# Swapping residues in a nanobody against a Tepidibacter L7Ae-family protein

The target is a ribosomal L7Ae/L30e/S12e/Gadd45 family protein from Tepidibacter.

Target sequence: MDLQSLRNEKKVIGTKQAIRALKENKAKVVFIAQDAEKHVTKHVEELSKQNNVDIIYVDFMEELGRSCNIQVGAAIVAVLK

Starting nanobody, numbered sequentially along the chain: EVQLLESGGGLVQAGDSLRLSCAASGRTFSIASMGWFRQAPGKEREFVAAINLFDDTTYYADSVKGRFTISRDNAKNTVYLQMNSLKPEDTAIYYCAAGRYYFVSGYKSPSRYDYWGQGTQVTVSS

In silico complex, binder last:
Amino acid sequence: MDLQSLRNEKKVIGTKQAIRALKENKAKVVFIAQDAEKHVTKHVEELSKQNNVDIIYVDFMEELGRSCNIQVGAAIVAVLK
Amino acid sequence: EVQLLESGGGLVQAGDSLRLSCAASGRTFSIASMGWFRQAPGKEREFVAAINLFDDTTYYADSVKGRFTISRDNAKNTVYLQMNSLKPEDTAIYYCAAGRYYFVSGYKSPSRYDYWGQGTQVTVSS
Repeated sequence: MDLQSLRNEKKVIGTKQAIRALKENKAKVVFIAQDAEKHVTKHVEELSKQNNVDIIYVDFMEELGRSCNIQVGAAIVAVLK
Repeated sequence: EVQLLESGGGLVQAGDSLRLSCAASGRTFSIASMGWFRQAPGKEREFVAAINLFDDTTYYADSVKGRFTISRDNAKNTVYLQMNSLKPEDTAIYYCAAGRYYFVSGYKSPSRYDYWGQGTQVTVSS
């Protein structure tokens, strides 16, 4: 799965939404922007590993937000099952 | 595009060791993991080992744990498979694979790897 595919995937955007999706076992893959603040993304990384969810790291919040067709950057996107 | 080139295969006797190498070239900035799969005649391609390039986390198939070690070169996107205590059952074409996932659980699935080498033959005689 790549950034271009993300536009058409069922997904949630943001840290709180991703945490909820991971805890509810609804996430299949998580995208994490490497330029996001680590205190924002650390818990999602830990939950992804605990819940056996693979991670795709991307360089910039701007490109992740753009891939989801929003006008702001996104730190985290969880792709749903 | 990424190209993967395997080397180091050959014919050996049971109990011997071999080291396979896989060099990645091209647009390697997008790969987050590399791994090895193998395919014996008449069988499906099976997972052998994988490594996450960001932190060197490794995974192994149960059949090779303790005998095989995956590692990488710090300078380039090159991975190695050290195969010790080889058995006739290890006879297969070994394929290098690479992809964009940082693996937690999906490393056994060939569909999680975007790039594949052409393979190198390993034959272990009894």

Every structure and binding effect described here is computed rather than measured.

## Round 1: Y101P, Y102R and R112K

What happens when the binder's CDR3 loop takes Y101P, Y102R and R112K together?

Prediction: The modelled interface deteriorates sharply, leaving no reliable binding pose. In the starting binder, Y101 rests against target V29, D54 and I56 and hydrogen-bonds to the backbone of M1. Binder Y102 lies against target K49, I55 and Y57, while R112 forms a salt bridge with target D54. Losing both rings could be costly, but no swap can be singled out.

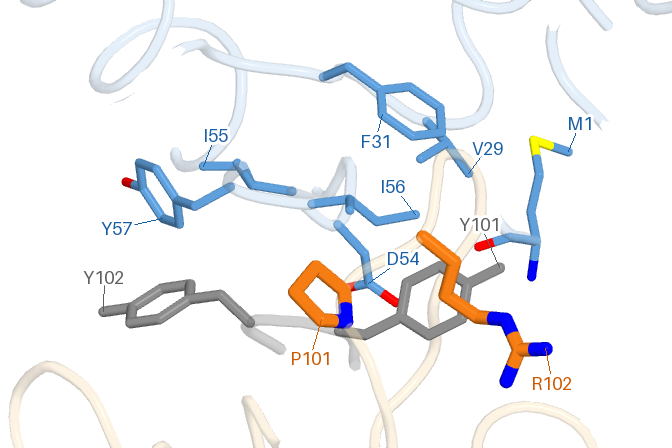
Y101P and Y102R overlaid on the earlier pose near target V29, I56 and Y57, with old side chains gray, new ones orange and target residues blue. In every panel, a dashed line is a polar contact in that particular model; some don't hold up in repeat predictions, and the text doesn't count them.

## Round 2: F54K, V104Y and S109D

How does the binder fare with F54K in CDR2, plus V104Y and S109D in CDR3?

Prediction: The trio is expected to hurt badly, and the variant cannot be placed with confidence. Of the original residues, only V104 touches the target steadily, fitting against its K49, N52 and V53. Tyrosine may be too bulky there, though the new charges could also matter.

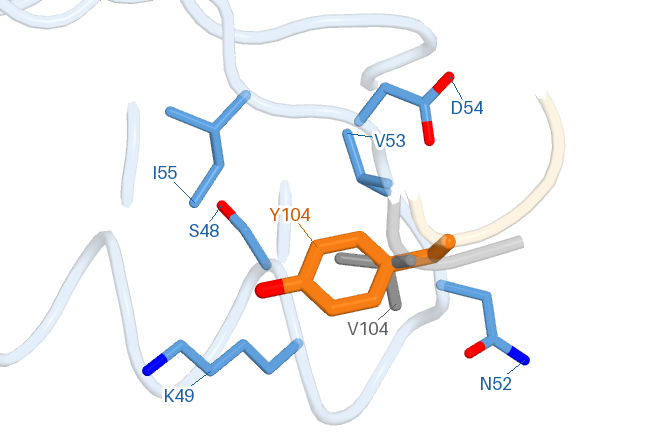
V104Y beside target K49, N52 and V53.

## Round 3: G106R

What does G106R, in CDR3, do on its own?

Prediction: It is predicted to destabilize the complex severely. Binder G106 hydrogen-bonds through its backbone to target D54, and no dependable pose emerges with arginine. A positive charge near aspartate sounds attractive, but the long side chain may not fit this part of the loop.

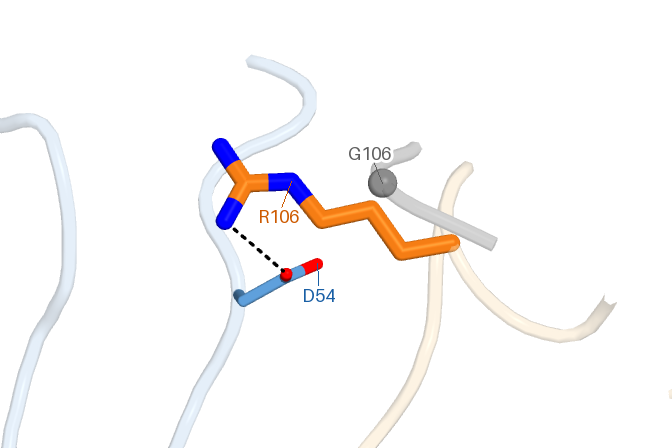
G106R next to target D54.

## Round 4: Y102S, G106L and R112E

Where does combining Y102S, G106L and R112E in CDR3 lead?

Prediction: Predicted affinity decreases steeply, and the binder's placement becomes uncertain. Serine removes the ring that lay against target I55 and Y57, leucine adds bulk near target D54, and glutamate turns that aspartate's salt-bridge partner negative. Any of these could contribute.

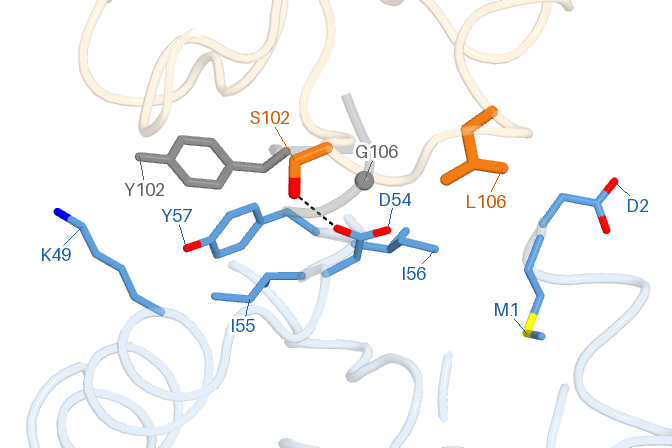
Y102S and G106L with target D54, I55 and Y57.

## Round 5: F54I

What comes of F54I in the binder's CDR2?

Prediction: The modelled interface improves. Phenylalanine had no steady contact, whereas isoleucine settles against target Y57. Its compact, branched hydrocarbon may fit the aromatic ring more comfortably. F54I is carried forward in the best design so far.

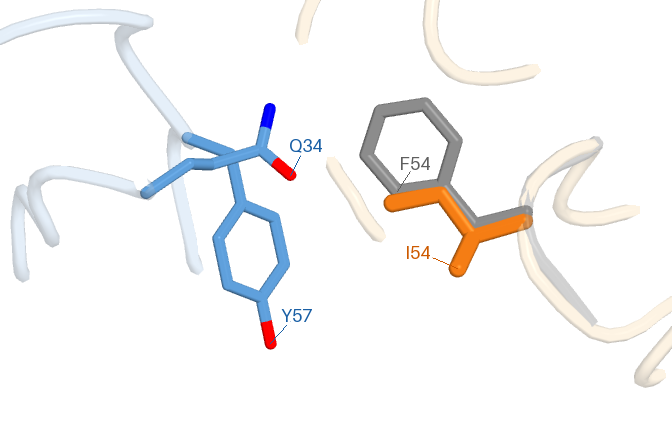
F54I near target Q34 and Y57.

## Round 6: R112Y

With F54I in place, what is the effect of R112Y in CDR3?

Prediction: This variant is far inferior by the score and has no trustworthy pose. Binder R112 pairs with the negative charge of target D54. Neutral tyrosine cannot form that salt bridge, which probably explains the loss.

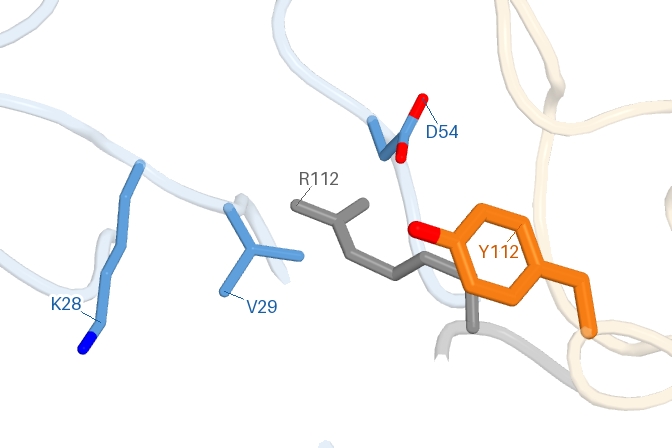
R112Y near target K28, V29 and D54.

## Round 7: V104N

How does the complex respond to V104N, a polar swap in CDR3?

Prediction: Predicted affinity increases. Asparagine keeps valine's contacts with target K49, N52 and V53 and its backbone hydrogen bond to target D54, while adding a hydrogen bond to the backbone of V53. That gain seems to outweigh binder Y102 losing touch with target K49. The best design so far now carries F54I and V104N.

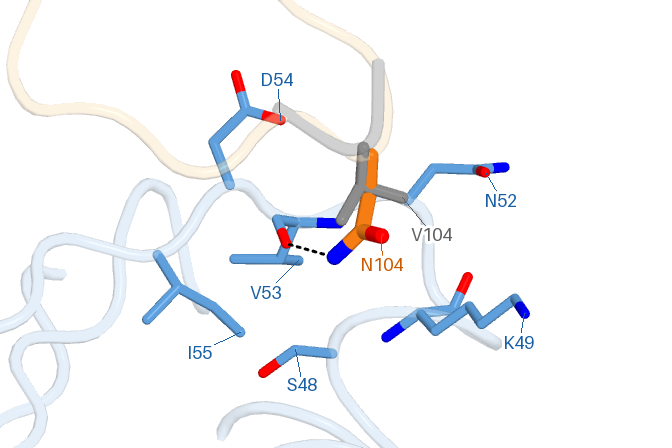
V104N among target K49, N52, V53 and D54.

## Round 8: N104F

What if the same binder position turns aromatic, with N104F?

Prediction: The swap is expected to hurt greatly, and no convincing pose remains. Phenylalanine's side chain cannot hydrogen-bond to the backbone of target V53. Valine could not either, yet it supported a pose, so the ring's size is a likely additional problem.

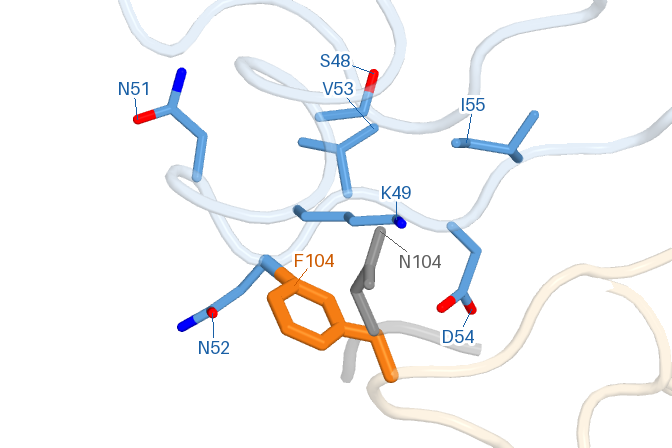
N104F beside target K49, N52 and V53.

## Round 9: Y102F

What follows when Y102F removes a hydroxyl from CDR3?

Prediction: The modelled interface deteriorates drastically, with no reliable placement. Binder Y102 shares a backbone-to-backbone hydrogen bond with target I55 and leans on I55 and Y57. Phenylalanine could in principle do both, so the contacts do not explain this result.

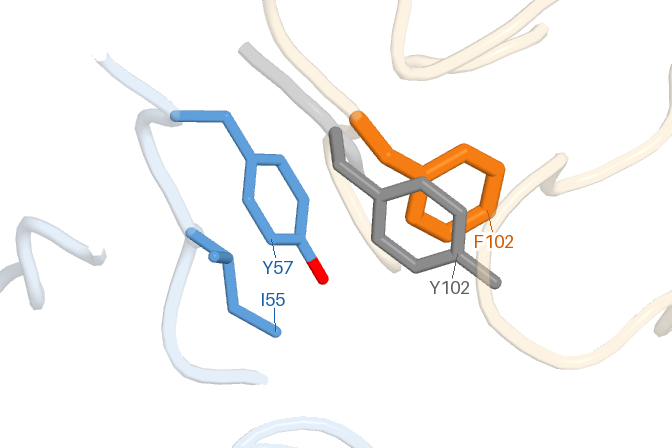
Y102F with target I55 and Y57.

## Round 10: Y101L, Y102F and R112F

How do the hydrophobic CDR3 swaps Y101L, Y102F and R112F perform together?

Prediction: They are predicted to destabilize the complex strongly, leaving its arrangement unclear. Leucine cannot make tyrosine's hydrogen bond to target M1, and phenylalanine cannot replace the salt bridge to target D54. Since Y102F is already very costly alone, the share of the other swaps is unknown.

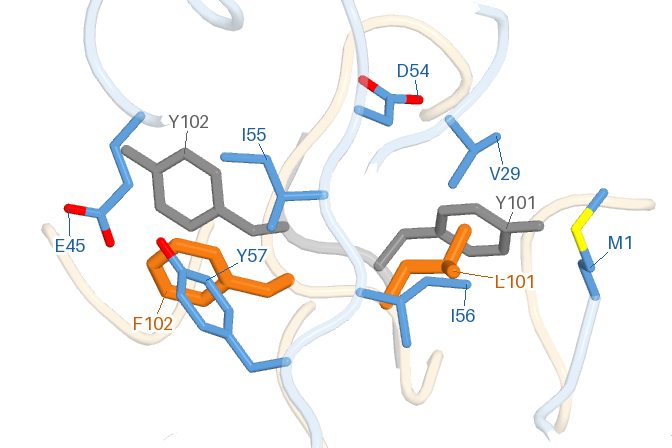
Y101L and Y102F overlaid on the earlier pose near target M1, V29, I55 and Y57.

## Round 11: F29R, I54K and P110E

What about adding charges with F29R in CDR1, I54K in CDR2 and P110E in CDR3?

Prediction: The combination is predicted to stabilize the complex. Binder R29 forms a salt bridge with target D59, where phenylalanine had no steady partner. Binder K54 keeps the contact with target Y57, plausibly through its hydrocarbon stem, and binder position 110 has no lasting contact before or after. The salt bridge is an appealing explanation, but its effect is not isolated. All three swaps join N104 in the best design so far.

Binder K54 also appeared in round 2, which suggests that lysine here was not the main trouble then.

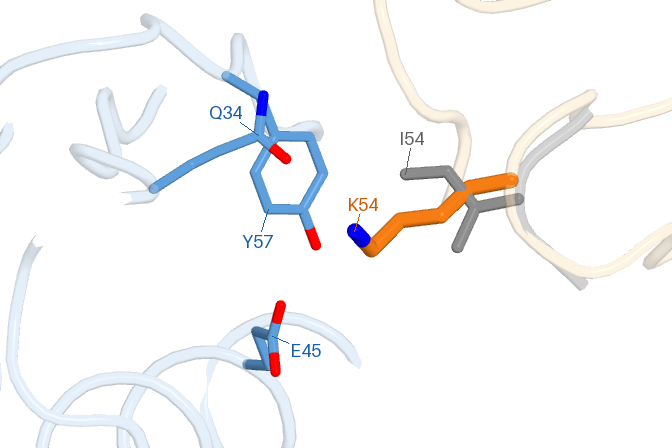
I54K near target Q34, E45 and Y57.

## Round 12: N104Y

In this updated binder, what does N104Y do in CDR3?

Prediction: Predicted affinity decreases markedly. Tyrosine retains the contact with target N52 and the backbone hydrogen bond to target D54, but loses the contact with K49 and the hydrogen bond to V53. Together with N104F, this suggests that the site suits small side chains better than rings.

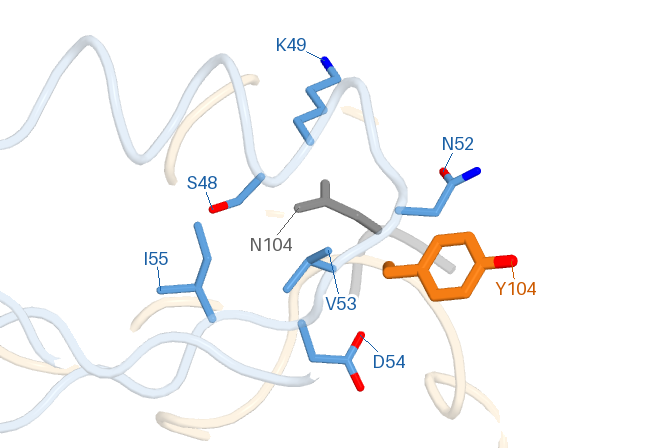
N104Y among target K49, N52, V53 and D54.

## Round 13: Y101N, F103Y and G106P

What is the result of Y101N, F103Y and G106P in CDR3?

Prediction: The variant is far inferior by the score, with no credible pose. Asparagine removes the ring that covered target V29 and I56, and proline lacks the backbone NH that glycine can offer target D54. Binder F103 only grazed that aspartate, although its swap cannot be cleared of blame.

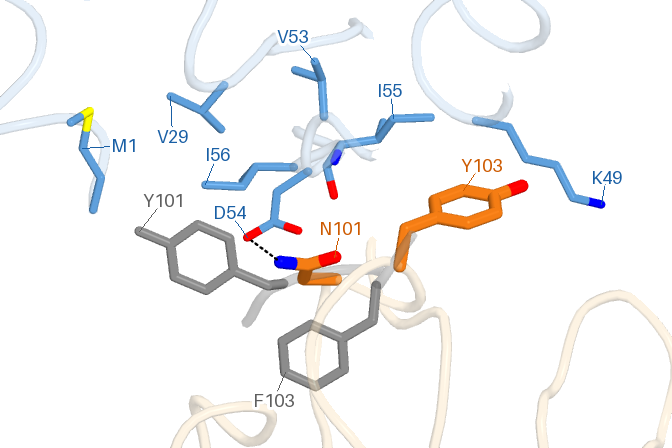
Y101N and F103Y near target V29, D54 and I56.

## Round 14: G106N

How does G106N, in CDR3, compare with the best design so far?

Prediction: Predicted affinity is essentially unchanged. Asparagine preserves the backbone hydrogen bond to target D54 and adds one from its side chain. The cost of shedding water or losing glycine's flexibility may cancel the gain. The binder keeps G106.

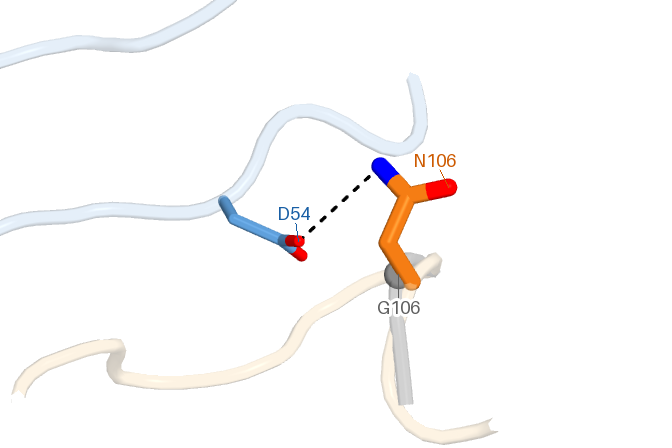
G106N next to target D54.

## Round 15: Y102Q

What happens when Y102Q trades a CDR3 ring for a flexible amide?

Prediction: This is expected to hurt substantially. Like tyrosine, glutamine touches target I55 and Y57 and holds the backbone hydrogen bond with I55, so the contacts alone do not account for the drop. A broad, rigid ring may simply cover this surface better.

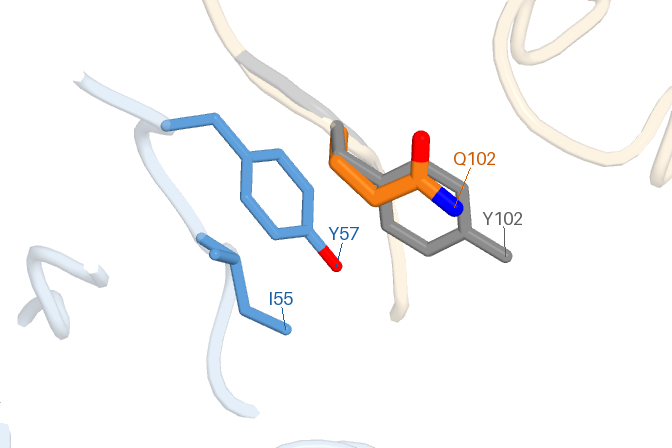
Y102Q with target I55 and Y57.

## Round 16: Y102T, S105E and G106D

How does CDR3 respond to Y102T, S105E and G106D?

Prediction: The modelled interface deteriorates severely, and the pose becomes uncertain. Binder S105 had hydrogen-bonded to the backbone of target N52 and, like G106, used its own backbone to bond to target D54. The new acidic side chains may repel that aspartate, but the simultaneous loss of binder Y102 could be enough by itself.

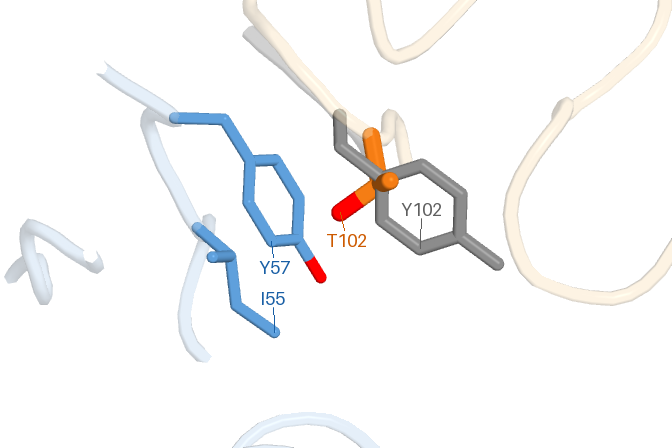
Y102T beside target I55 and Y57.

## Round 17: Y101N, Y102K and G106F

What do Y101N, Y102K and G106F do together in CDR3?

Prediction: They are predicted to destabilize the complex greatly, and the binder has no dependable placement. The rings that covered target V29, I55, I56 and Y57 disappear, while a bulky one replaces the glycine beside target D54. Their separate effects cannot be untangled.

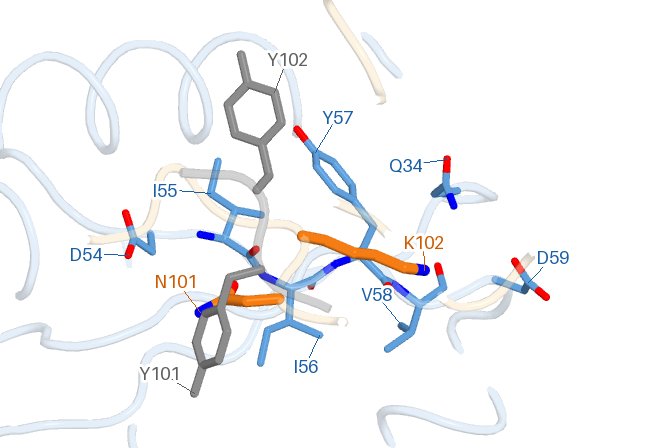
Y101N and Y102K overlaid on the earlier pose near target I55, I56 and Y57.

## The resulting design

The overall best is the design from round 11, which differs from the start by F29R, F54K, V104N and P110E. It is far superior to the starting nanobody by the score, and its interface is predicted with confidence.

Final sequence: EVQLLESGGGLVQAGDSLRLSCAASGRTRSIASMGWFRQAPGKEREFVAAINLKDDTTYYADSVKGRFTISRDNAKNTVYLQMNSLKPEDTAIYYCAAGRYYFNSGYKSESRYDYWGQGTQVTVSS

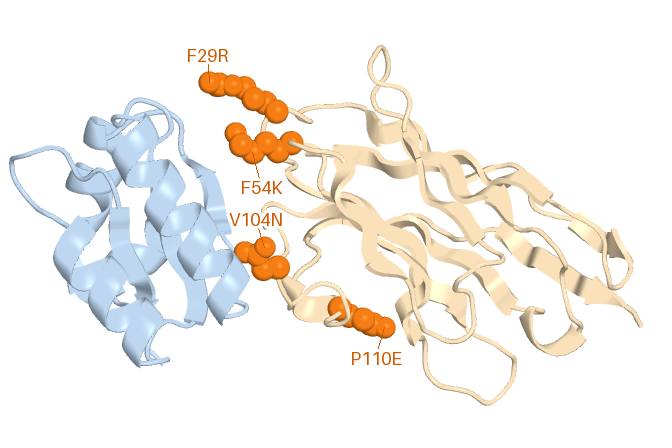
The whole final complex, with the target pale blue, the binder pale orange and side chains that differ from the start as orange spheres.

## What this target wants from a binder

The predictions favor a CDR3 that lies along target residues N52 to Y57. Tyrosines at binder positions 101 and 102 cover the target's V29, I55, I56 and Y57, with binder R100 also touching I56. The case is strongest for Y102, where even phenylalanine fares poorly, while Y101 is only ever changed alongside other residues.

Target D54 is the polar hub. The modelled interface engages it with arginine at binder position 112 and the backbone of positions 104 to 106. Small residues are favored along that stretch: asparagine at 104, the retained serine at 105, and glycine or asparagine at 106. Beyond CDR3, isoleucine or lysine at binder position 54 can rest on target Y57, and arginine at 29 can reach target D59, though the charged swaps are only shown to help as a group with P110E.

The predictions argue against aromatic rings at binder position 104, arginine at 106, replacing Y102, and giving up the positive charge at 112.